# Varying a minibinder against a Mop domain-containing protein

The binder covers a surface of the Mop domain-containing protein built mostly from β-strands. Valine, leucine and isoleucine side chains run along it, with an arginine toward one end and a loop bearing an aspartate toward the other.

Target sequence: MVMSDRPVHPYRIGEAASMLGVSADTMRRWVDAGRLPAMRDEHGHRIIAGAELAAFARELARPENGEVEGRSSARNRFPGIVTAVVLGDVAAQVEIQAGPFRVVSLISRDSAEELGLVPGAPATAVIKSTNVVVERR

Starting binder, 68 residues: SILMVKKIKGPKVEQEMTLDENGVISFTLKGPGYIAVVSDLEKPKDKEKAFEELAAMFERLAEEINNQ

In silico complex, binder last:
Amino acid sequence: MVMSDRPVHPYRIGEAASMLGVSADTMRRWVDAGRLPAMRDEHGHRIIAGAELAAFARELARPENGEVEGRSSARNRFPGIVTAVVLGDVAAQVEIQAGPFRVVSLISRDSAEELGLVPGAPATAVIKSTNVVVERR
Amino acid sequence: SILMVKKIKGPKVEQEMTLDENGVISFTLKGPGYIAVVSDLEKPKDKEKAFEELAAMFERLAEEINNQ
């Protein structure tokens, strides 16, 4: 397969694995199985175009049928476990661990109680897209 | 317009929290291993008390992060 000699944001297998939070062996299996397009540089090292990695990442993250997210605005969802709840009289701070990320949510006390948010409970952090800040290094 | 603001800037974390005139409380949190979350506390029944409680919770969280 012949691609342009300078794909935008090329990744080696190990870099691609790191970007997706999986082992290099897992990424290699996906490439070997044909689930993810890869090409070889002039030294025989496999590289993955950033656009292909992004498309694949979206496919991996696609929820199975039955998810209700299709009825809401474009929200970002982070399934996790409640690690702390601090209750005030009218407000609550809820901390959710979602994979490697510690997400803090500030909600009403009534909502925290209605949702049964206690340490150990499953919870999904949902963030409106307009509230996501993007930084680039 | 913004009715109340709380800002904290420490060695590891930057925080800002606001209450606007519509009762919306928003915040950002930047720190190692955290995803900043903006509250969806729109029009709480006691918005000034909610802001005060959240600002205190916010301050304790910032201290925890800065002391890690």
């Amino acid at each position: 397969m012949v691609m342009s000699d300078r794909p935008v944001h090329p990744y080696r297998i190990g870099e691609a694995a790191s970007m997706l939070g999986v082992s290099a062996d897992t990424m290699r299996r996906w490439v070997d199985a044909g689930r993810l397009p890869a090409m070889r540089d002039e030294h025989g090292h496999r590289i993955i175009a950033g656009a292909e990695l992004a498309a694949f990442a979206r496919e991996l993250a696609r929820p199975e049928n039955g998810e209700v997210e299709g009825r809401s605005s474009a929200r970002n969802r982070f399934p996790g476990i409640v690690t702390a709840v601090v209750l005030g009289d009218v407000a609550a701070q809820v901390e959710i661990q979602a994979g490697p990320f510690r997400v803090v949510s500030l909600i009403s006390r009534d909502s925290a109680e209605e949702l049964g948010l206690v340490p150990g409970a499953p919870a999904t952090a949902v963030i409106k897209s307009t509230n996501v800040v993007v930084e680039r290094r | 317009s913004i009715l109340m603001v709380k800002k904290i800037k420490g060695p590891k974390v930057e925080q800002e929290m606001t209450l606007d005139e519509n009762g919306v409380i928003s915040f950002t949190l930047k720190g190692p291993g955290y995803i900043a979350v903006v509250s969806d506390l729109e029009k709480p029944k006691d918005k000034e008390k909610a802001f005060e409680e959240l600002a205190a919770m916010f301050e304790r969280l910032a201290e925890e992060i800065n002391n890690q």

The binder's fourth strand lies along target residues Arg102 to Leu106, and its helix crosses the stretch from Val86 to Gln93. Every residue named with a number above 68 is the target's, and the rest are the binder's. All structures and binding outcomes here are computed, and none comes from a measurement. Each mutant is compared with the baseline, the best design so far.

## Leu41→Glu

Leu41→Glu comes out level in the prediction and is not kept. This loop residue trades packing on target Ile107 and Ser108 for a salt bridge to Lys128, while its neighbors gain polar contacts. The gains and losses may cancel.

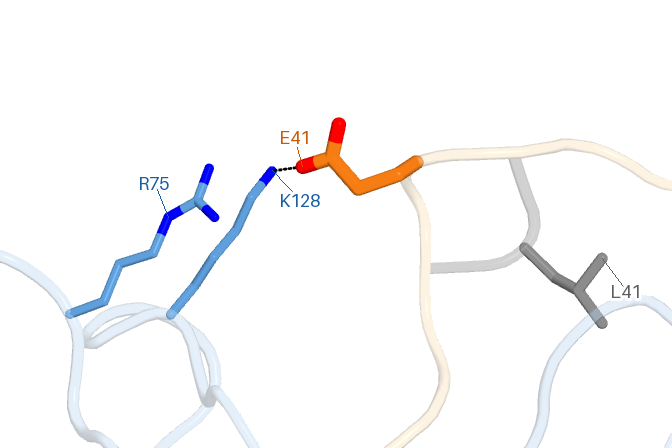
Leu41→Glu near target Arg75 and Lys128, with the old binder laid onto the new pose, the old side chain gray, the new one orange and target residues blue. In every panel, a dashed line is a polar contact in that particular model; the text follows the consensus of the predictions, so the two can differ.

## Pro44→Val

Pro44→Val comes out far ahead in the prediction and becomes the baseline. The loop proline has no steady target contact, whereas valine rests against Val90 and Ser108, probably extending the buried surface. Binder Phe58 also leaves Leu106 and gains a backbone hydrogen bond to Gln93.

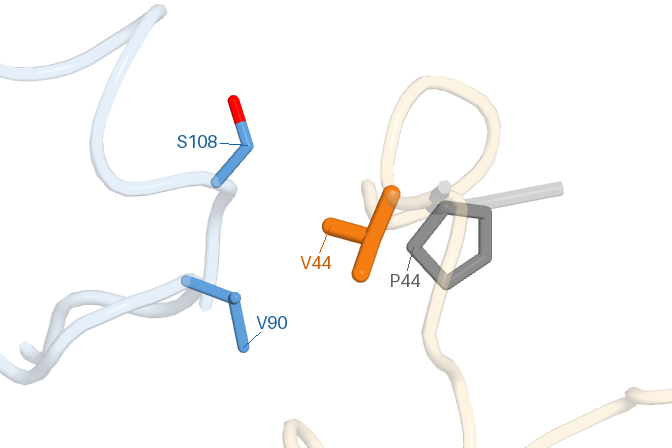
Pro44→Val with target Val90 and Ser108.

## Lys49→Val

With Lys49→Val, the design falls behind in the prediction. The helix lysine lies against target Asp89 and Val90, but valine reaches only Val90. A long, positive side chain seems to suit this acidic loop.

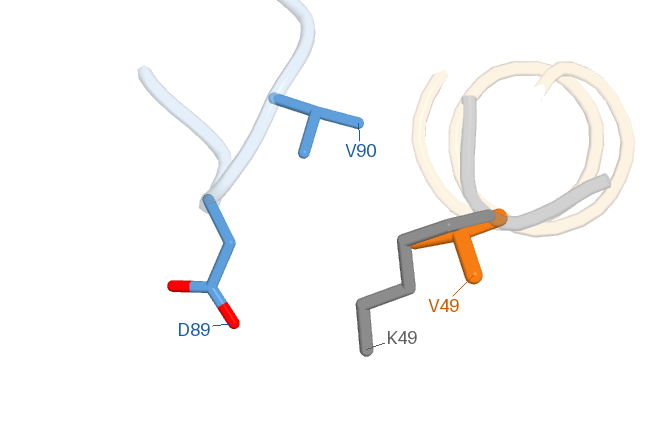
Lys49→Val with target Asp89 and Val90.

## Asp40→Leu

The prediction puts Asp40→Leu behind. A main-chain hydrogen bond from this loop residue to target Leu106 disappears, and leucine only grazes the nearby surface, apparently offering little in return.

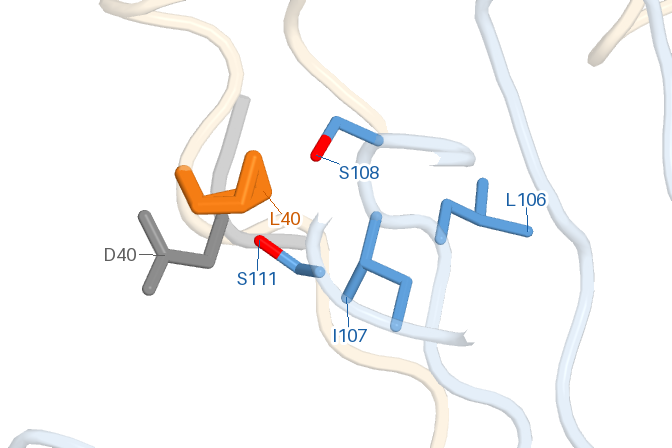
Asp40→Leu with target Leu106, Ile107, Ser108 and Ser111.

## Phe27→Trp

Phe27→Trp comes out ahead in the prediction and is carried forward. Either ring reaches from the third strand to target Leu106. The larger indole may cover that hydrophobic side chain more fully.

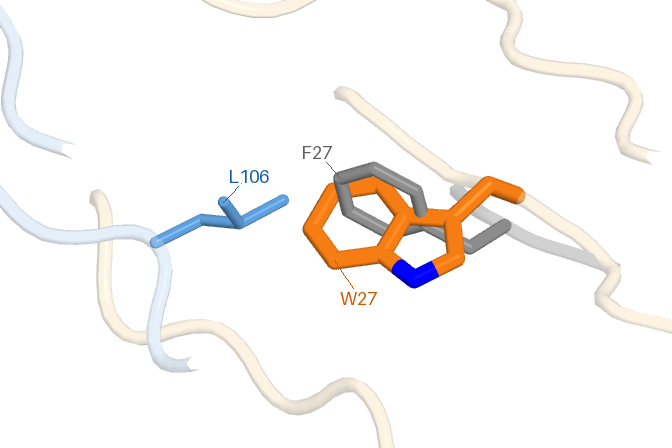
Phe27→Trp with target Leu106.

## Met17→Leu

Met17→Leu, in the second strand, lands behind in the prediction. Methionine has no steady target contact, and leucine merely brushes Leu106. Main-chain hydrogen bonding to target Arg102 shifts from binder Tyr34 and Ala36 to Gly33, suggesting an indirect effect.

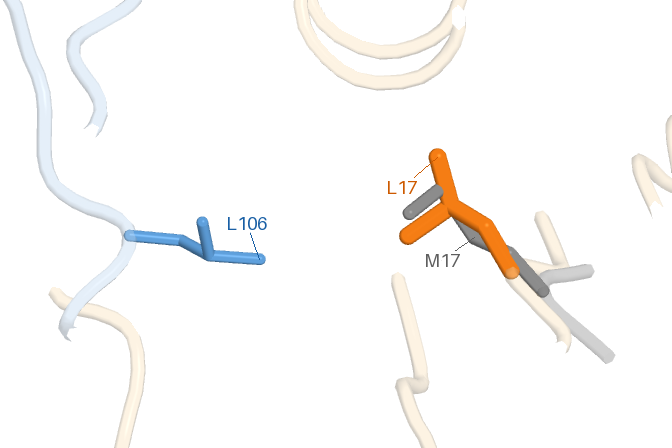
Met17→Leu with target Leu106.

## Ala36→Gly

Ala36→Gly moves ahead in the prediction and joins the baseline. This fourth-strand position loses its main-chain hydrogen bonds to target Arg102 and Val104, but binder Trp27 and Leu29 now reach Val104. Removing the methyl group may let the surrounding side chains settle closer.

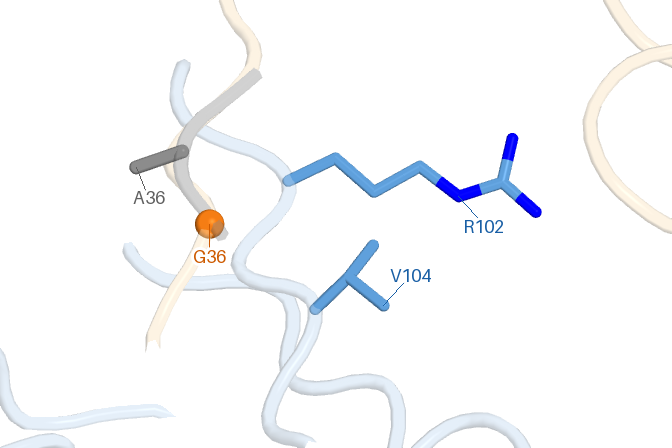
Ala36→Gly with target Arg102 and Val104.

## Leu61→Ile

The Leu61→Ile mutant comes out behind in the prediction. Leucine extends from the helix to target Glu95 and Val104, while isoleucine only skims Gln93. The two are equal in size, so shape probably matters.

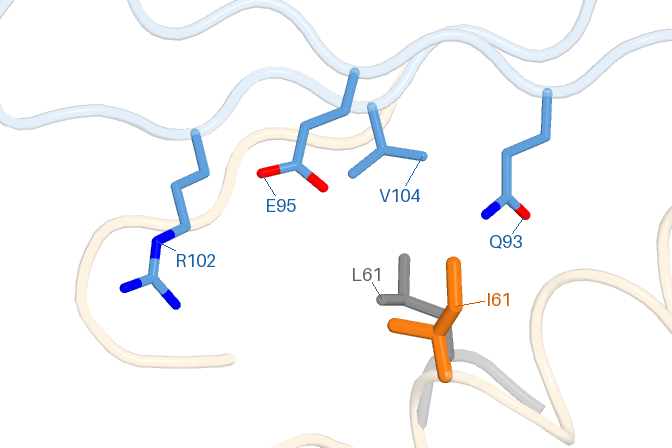
Leu61→Ile with target Gln93, Glu95, Arg102 and Val104.

## Trp27→Phe

Reverting with Trp27→Phe sets the design behind in the prediction, so tryptophan stays. Both rings touch target Val104 and Leu106, though the helix contacts rearrange. The result again suggests that the larger ring fills this space better.

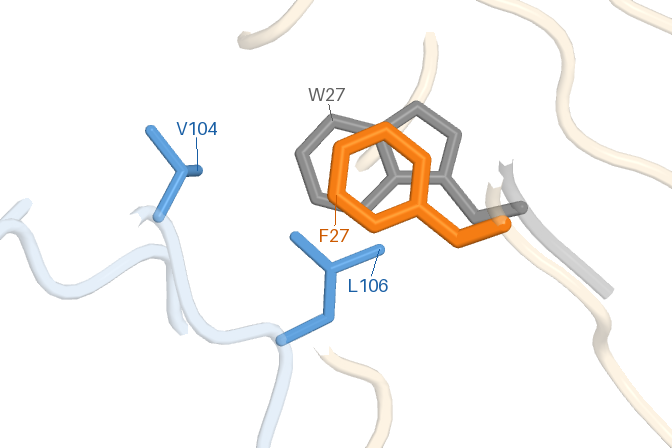
Trp27→Phe with target Val104 and Leu106.

## Ile65→Val

Ile65→Val ties with the baseline in the prediction and is not adopted. Near the helix's end, either residue makes only glancing contact with target Arg102, so the lost carbon probably matters little.

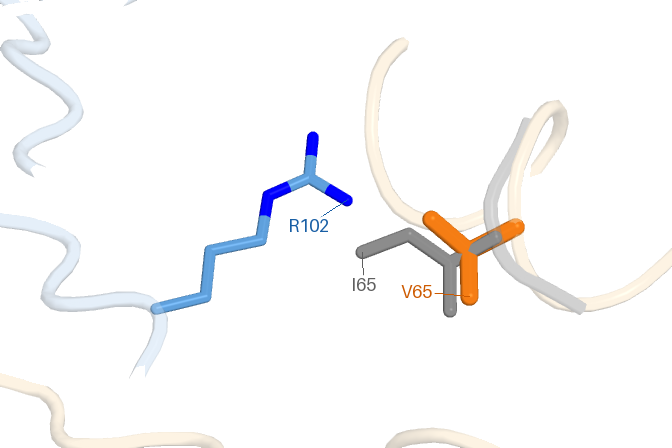
Ile65→Val with target Arg102.

## Leu61→Pro

Leu61→Pro drops behind in the prediction. Leucine's contacts with target Glu95 and Val104 vanish, and proline makes no steady replacement. Lacking a backbone amide hydrogen, it may also disturb the helix.

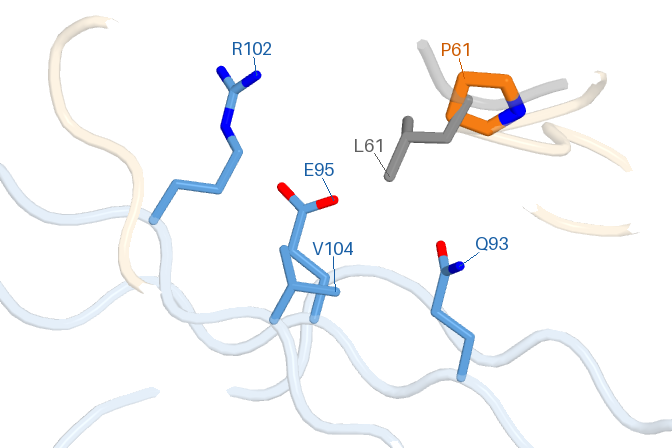
Leu61→Pro with target Gln93, Glu95, Arg102 and Val104.

## Phe58→Leu

For Phe58→Leu the prediction is about even, and the baseline stands. This helix position gives up target Val104 and its backbone hydrogen bond to Gln93, and meets Leu106 instead. One hydrophobic contact appears to substitute for another.

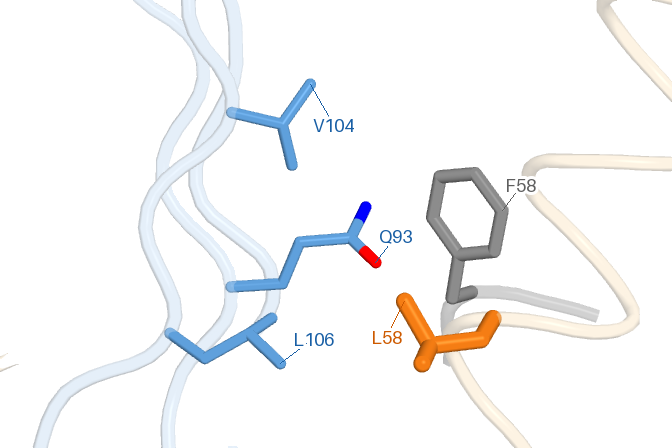
Phe58→Leu with target Gln93, Val104 and Leu106.

## Asp46→Ala

Asp46→Ala comes out far behind in the prediction. Aspartate has no steady target contact, alanine scarcely reaches Val90, and binder Leu61 loses Glu95. These small changes do not explain so large a drop. Aspartate may stabilize the loop leading into the helix.

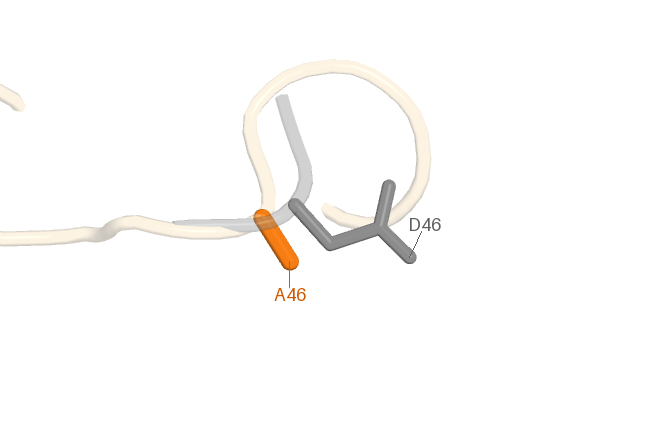
Asp46→Ala, with no target residue close enough to draw.

## Val5→Ser

Val5→Ser ends up behind in the prediction. Neither first-strand residue holds a target contact, yet binder Phe58 loses Val104 and Leu61 loses Glu95. Replacing a strand-favoring valine with a small polar residue may loosen the binder's fold.

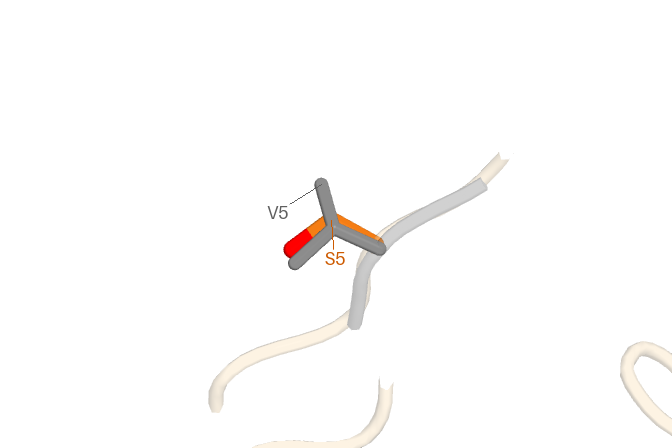
Val5→Ser, with no target residue close enough to draw.

## Asp46→Leu

The prediction places Asp46→Leu far behind. Like alanine, leucine adds only a faint touch on target Val90. Two nonpolar residues of different sizes fare similarly, which suggests that losing aspartate is the problem.

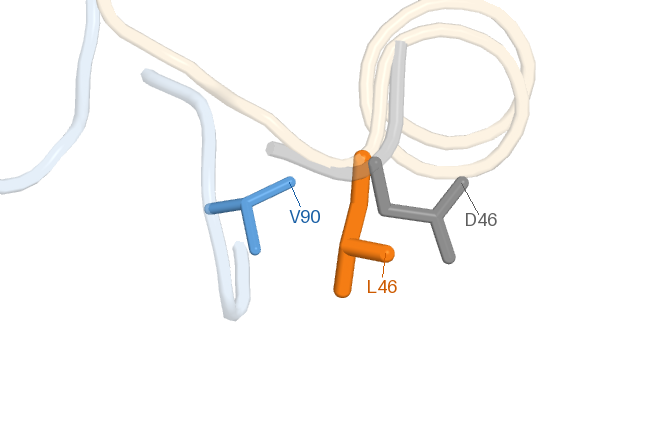
Asp46→Leu with target Val90.

## Ala50→Leu

Ala50→Leu falls far behind in the prediction. Leucine presses on target Val90 and Ala91, which alanine only brushes, but contacts shift farther along the helix and binder Glu64 approaches the like-charged Glu95. The added bulk probably displaces the helix.

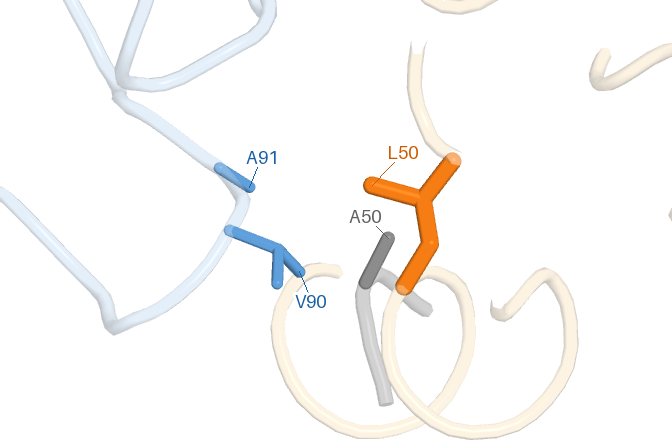
Ala50→Leu with target Val90 and Ala91.

## Met57→Phe

With Met57→Phe, the binder comes out behind in the prediction. The helix residue keeps target Val86, Leu87, Ala92 and Gln93 and adds Gly88, while neighboring Phe58 loses Val104. Flexible methionine may fit this patch better than a rigid ring.

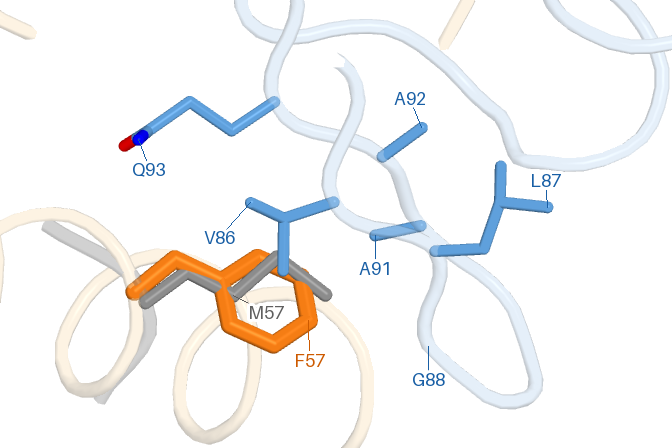
Met57→Phe with target Val86, Leu87, Gly88, Ala91, Ala92 and Gln93.

## Lys49→Ile

Lys49→Ile lands behind in the prediction. In this baseline, lysine lies along target Asp89 and Val90 and forms a salt bridge with the aspartate, whereas isoleucine just grazes Val90. As with valine, lost reach and charge are the likely cost.

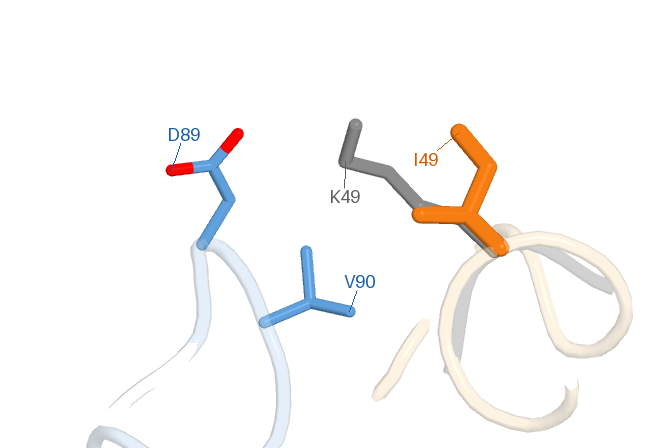
Lys49→Ile with target Asp89 and Val90.

## Gly31→Ala/Phe58→Ile

Gly31→Ala/Phe58→Ile comes out ahead in the prediction, and both mutations are kept. Loop position 31 has no steady target contact before or after. Position 58 exchanges target Gln93 and Val104 for Leu106, while binder Tyr34 gains Val104. Repacking or a stiffer loop could help, but neither mutation is tested alone, so neither can take the credit.

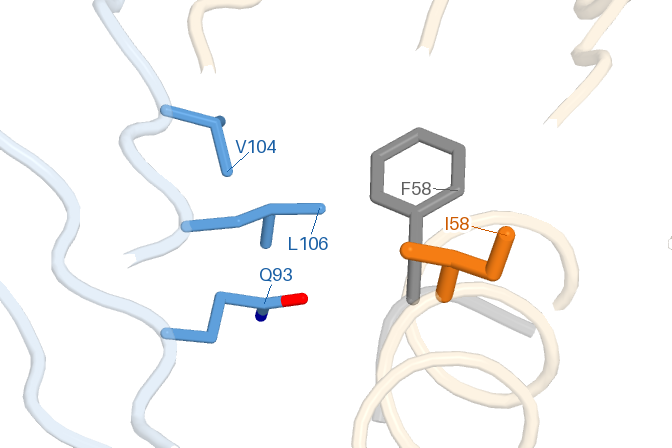
Phe58→Ile with target Gln93, Val104 and Leu106.

## The design with Phe27→Trp/Gly31→Ala/Ala36→Gly/Pro44→Val/Phe58→Ile

This combination is the best overall. It comes out far ahead of the start in the prediction, and its interface is modelled with confidence.

Final binder: SILMVKKIKGPKVEQEMTLDENGVISWTLKAPGYIGVVSDLEKVKDKEKAFEELAAMIERLAEEINNQ

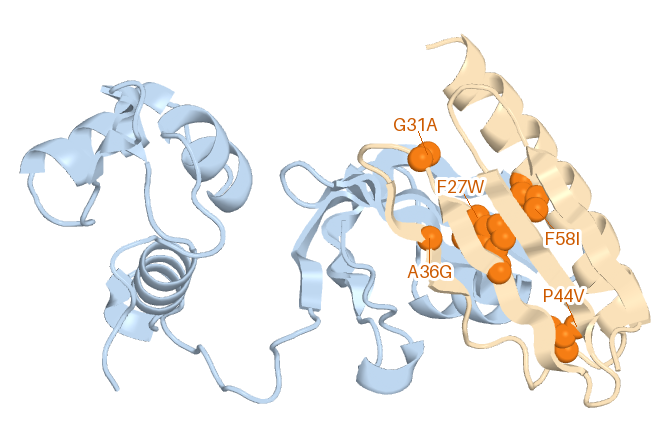
The whole final complex, with the target pale blue, the binder pale orange and side chains that differ from the start as orange spheres.

## What this target wants from a binder

The predictions favor a binder that pairs its backbone with target Arg102, Val104 and Leu106, here through Gly33, Ile35, Val37 and Ser39, and surrounds Val104 and Leu106 with hydrophobic side chains. Tryptophan is preferred at 27, glycine at 36 and leucine at 61. Position 58 accepts phenylalanine or leucine, as well as isoleucine alongside Ala31.

Around the target's Asp89 and Val90 loop, they favor valine at 44, a long, positive lysine at 49, a small alanine at 50 and a flexible methionine at 57.

They disfavor bulk at 50, phenylalanine at 57, branched nonpolar residues at 49, isoleucine or proline at 61, and leucine at 40. They also favor keeping Val5, Met17 and especially Asp46, even though these residues make no steady contact with the target.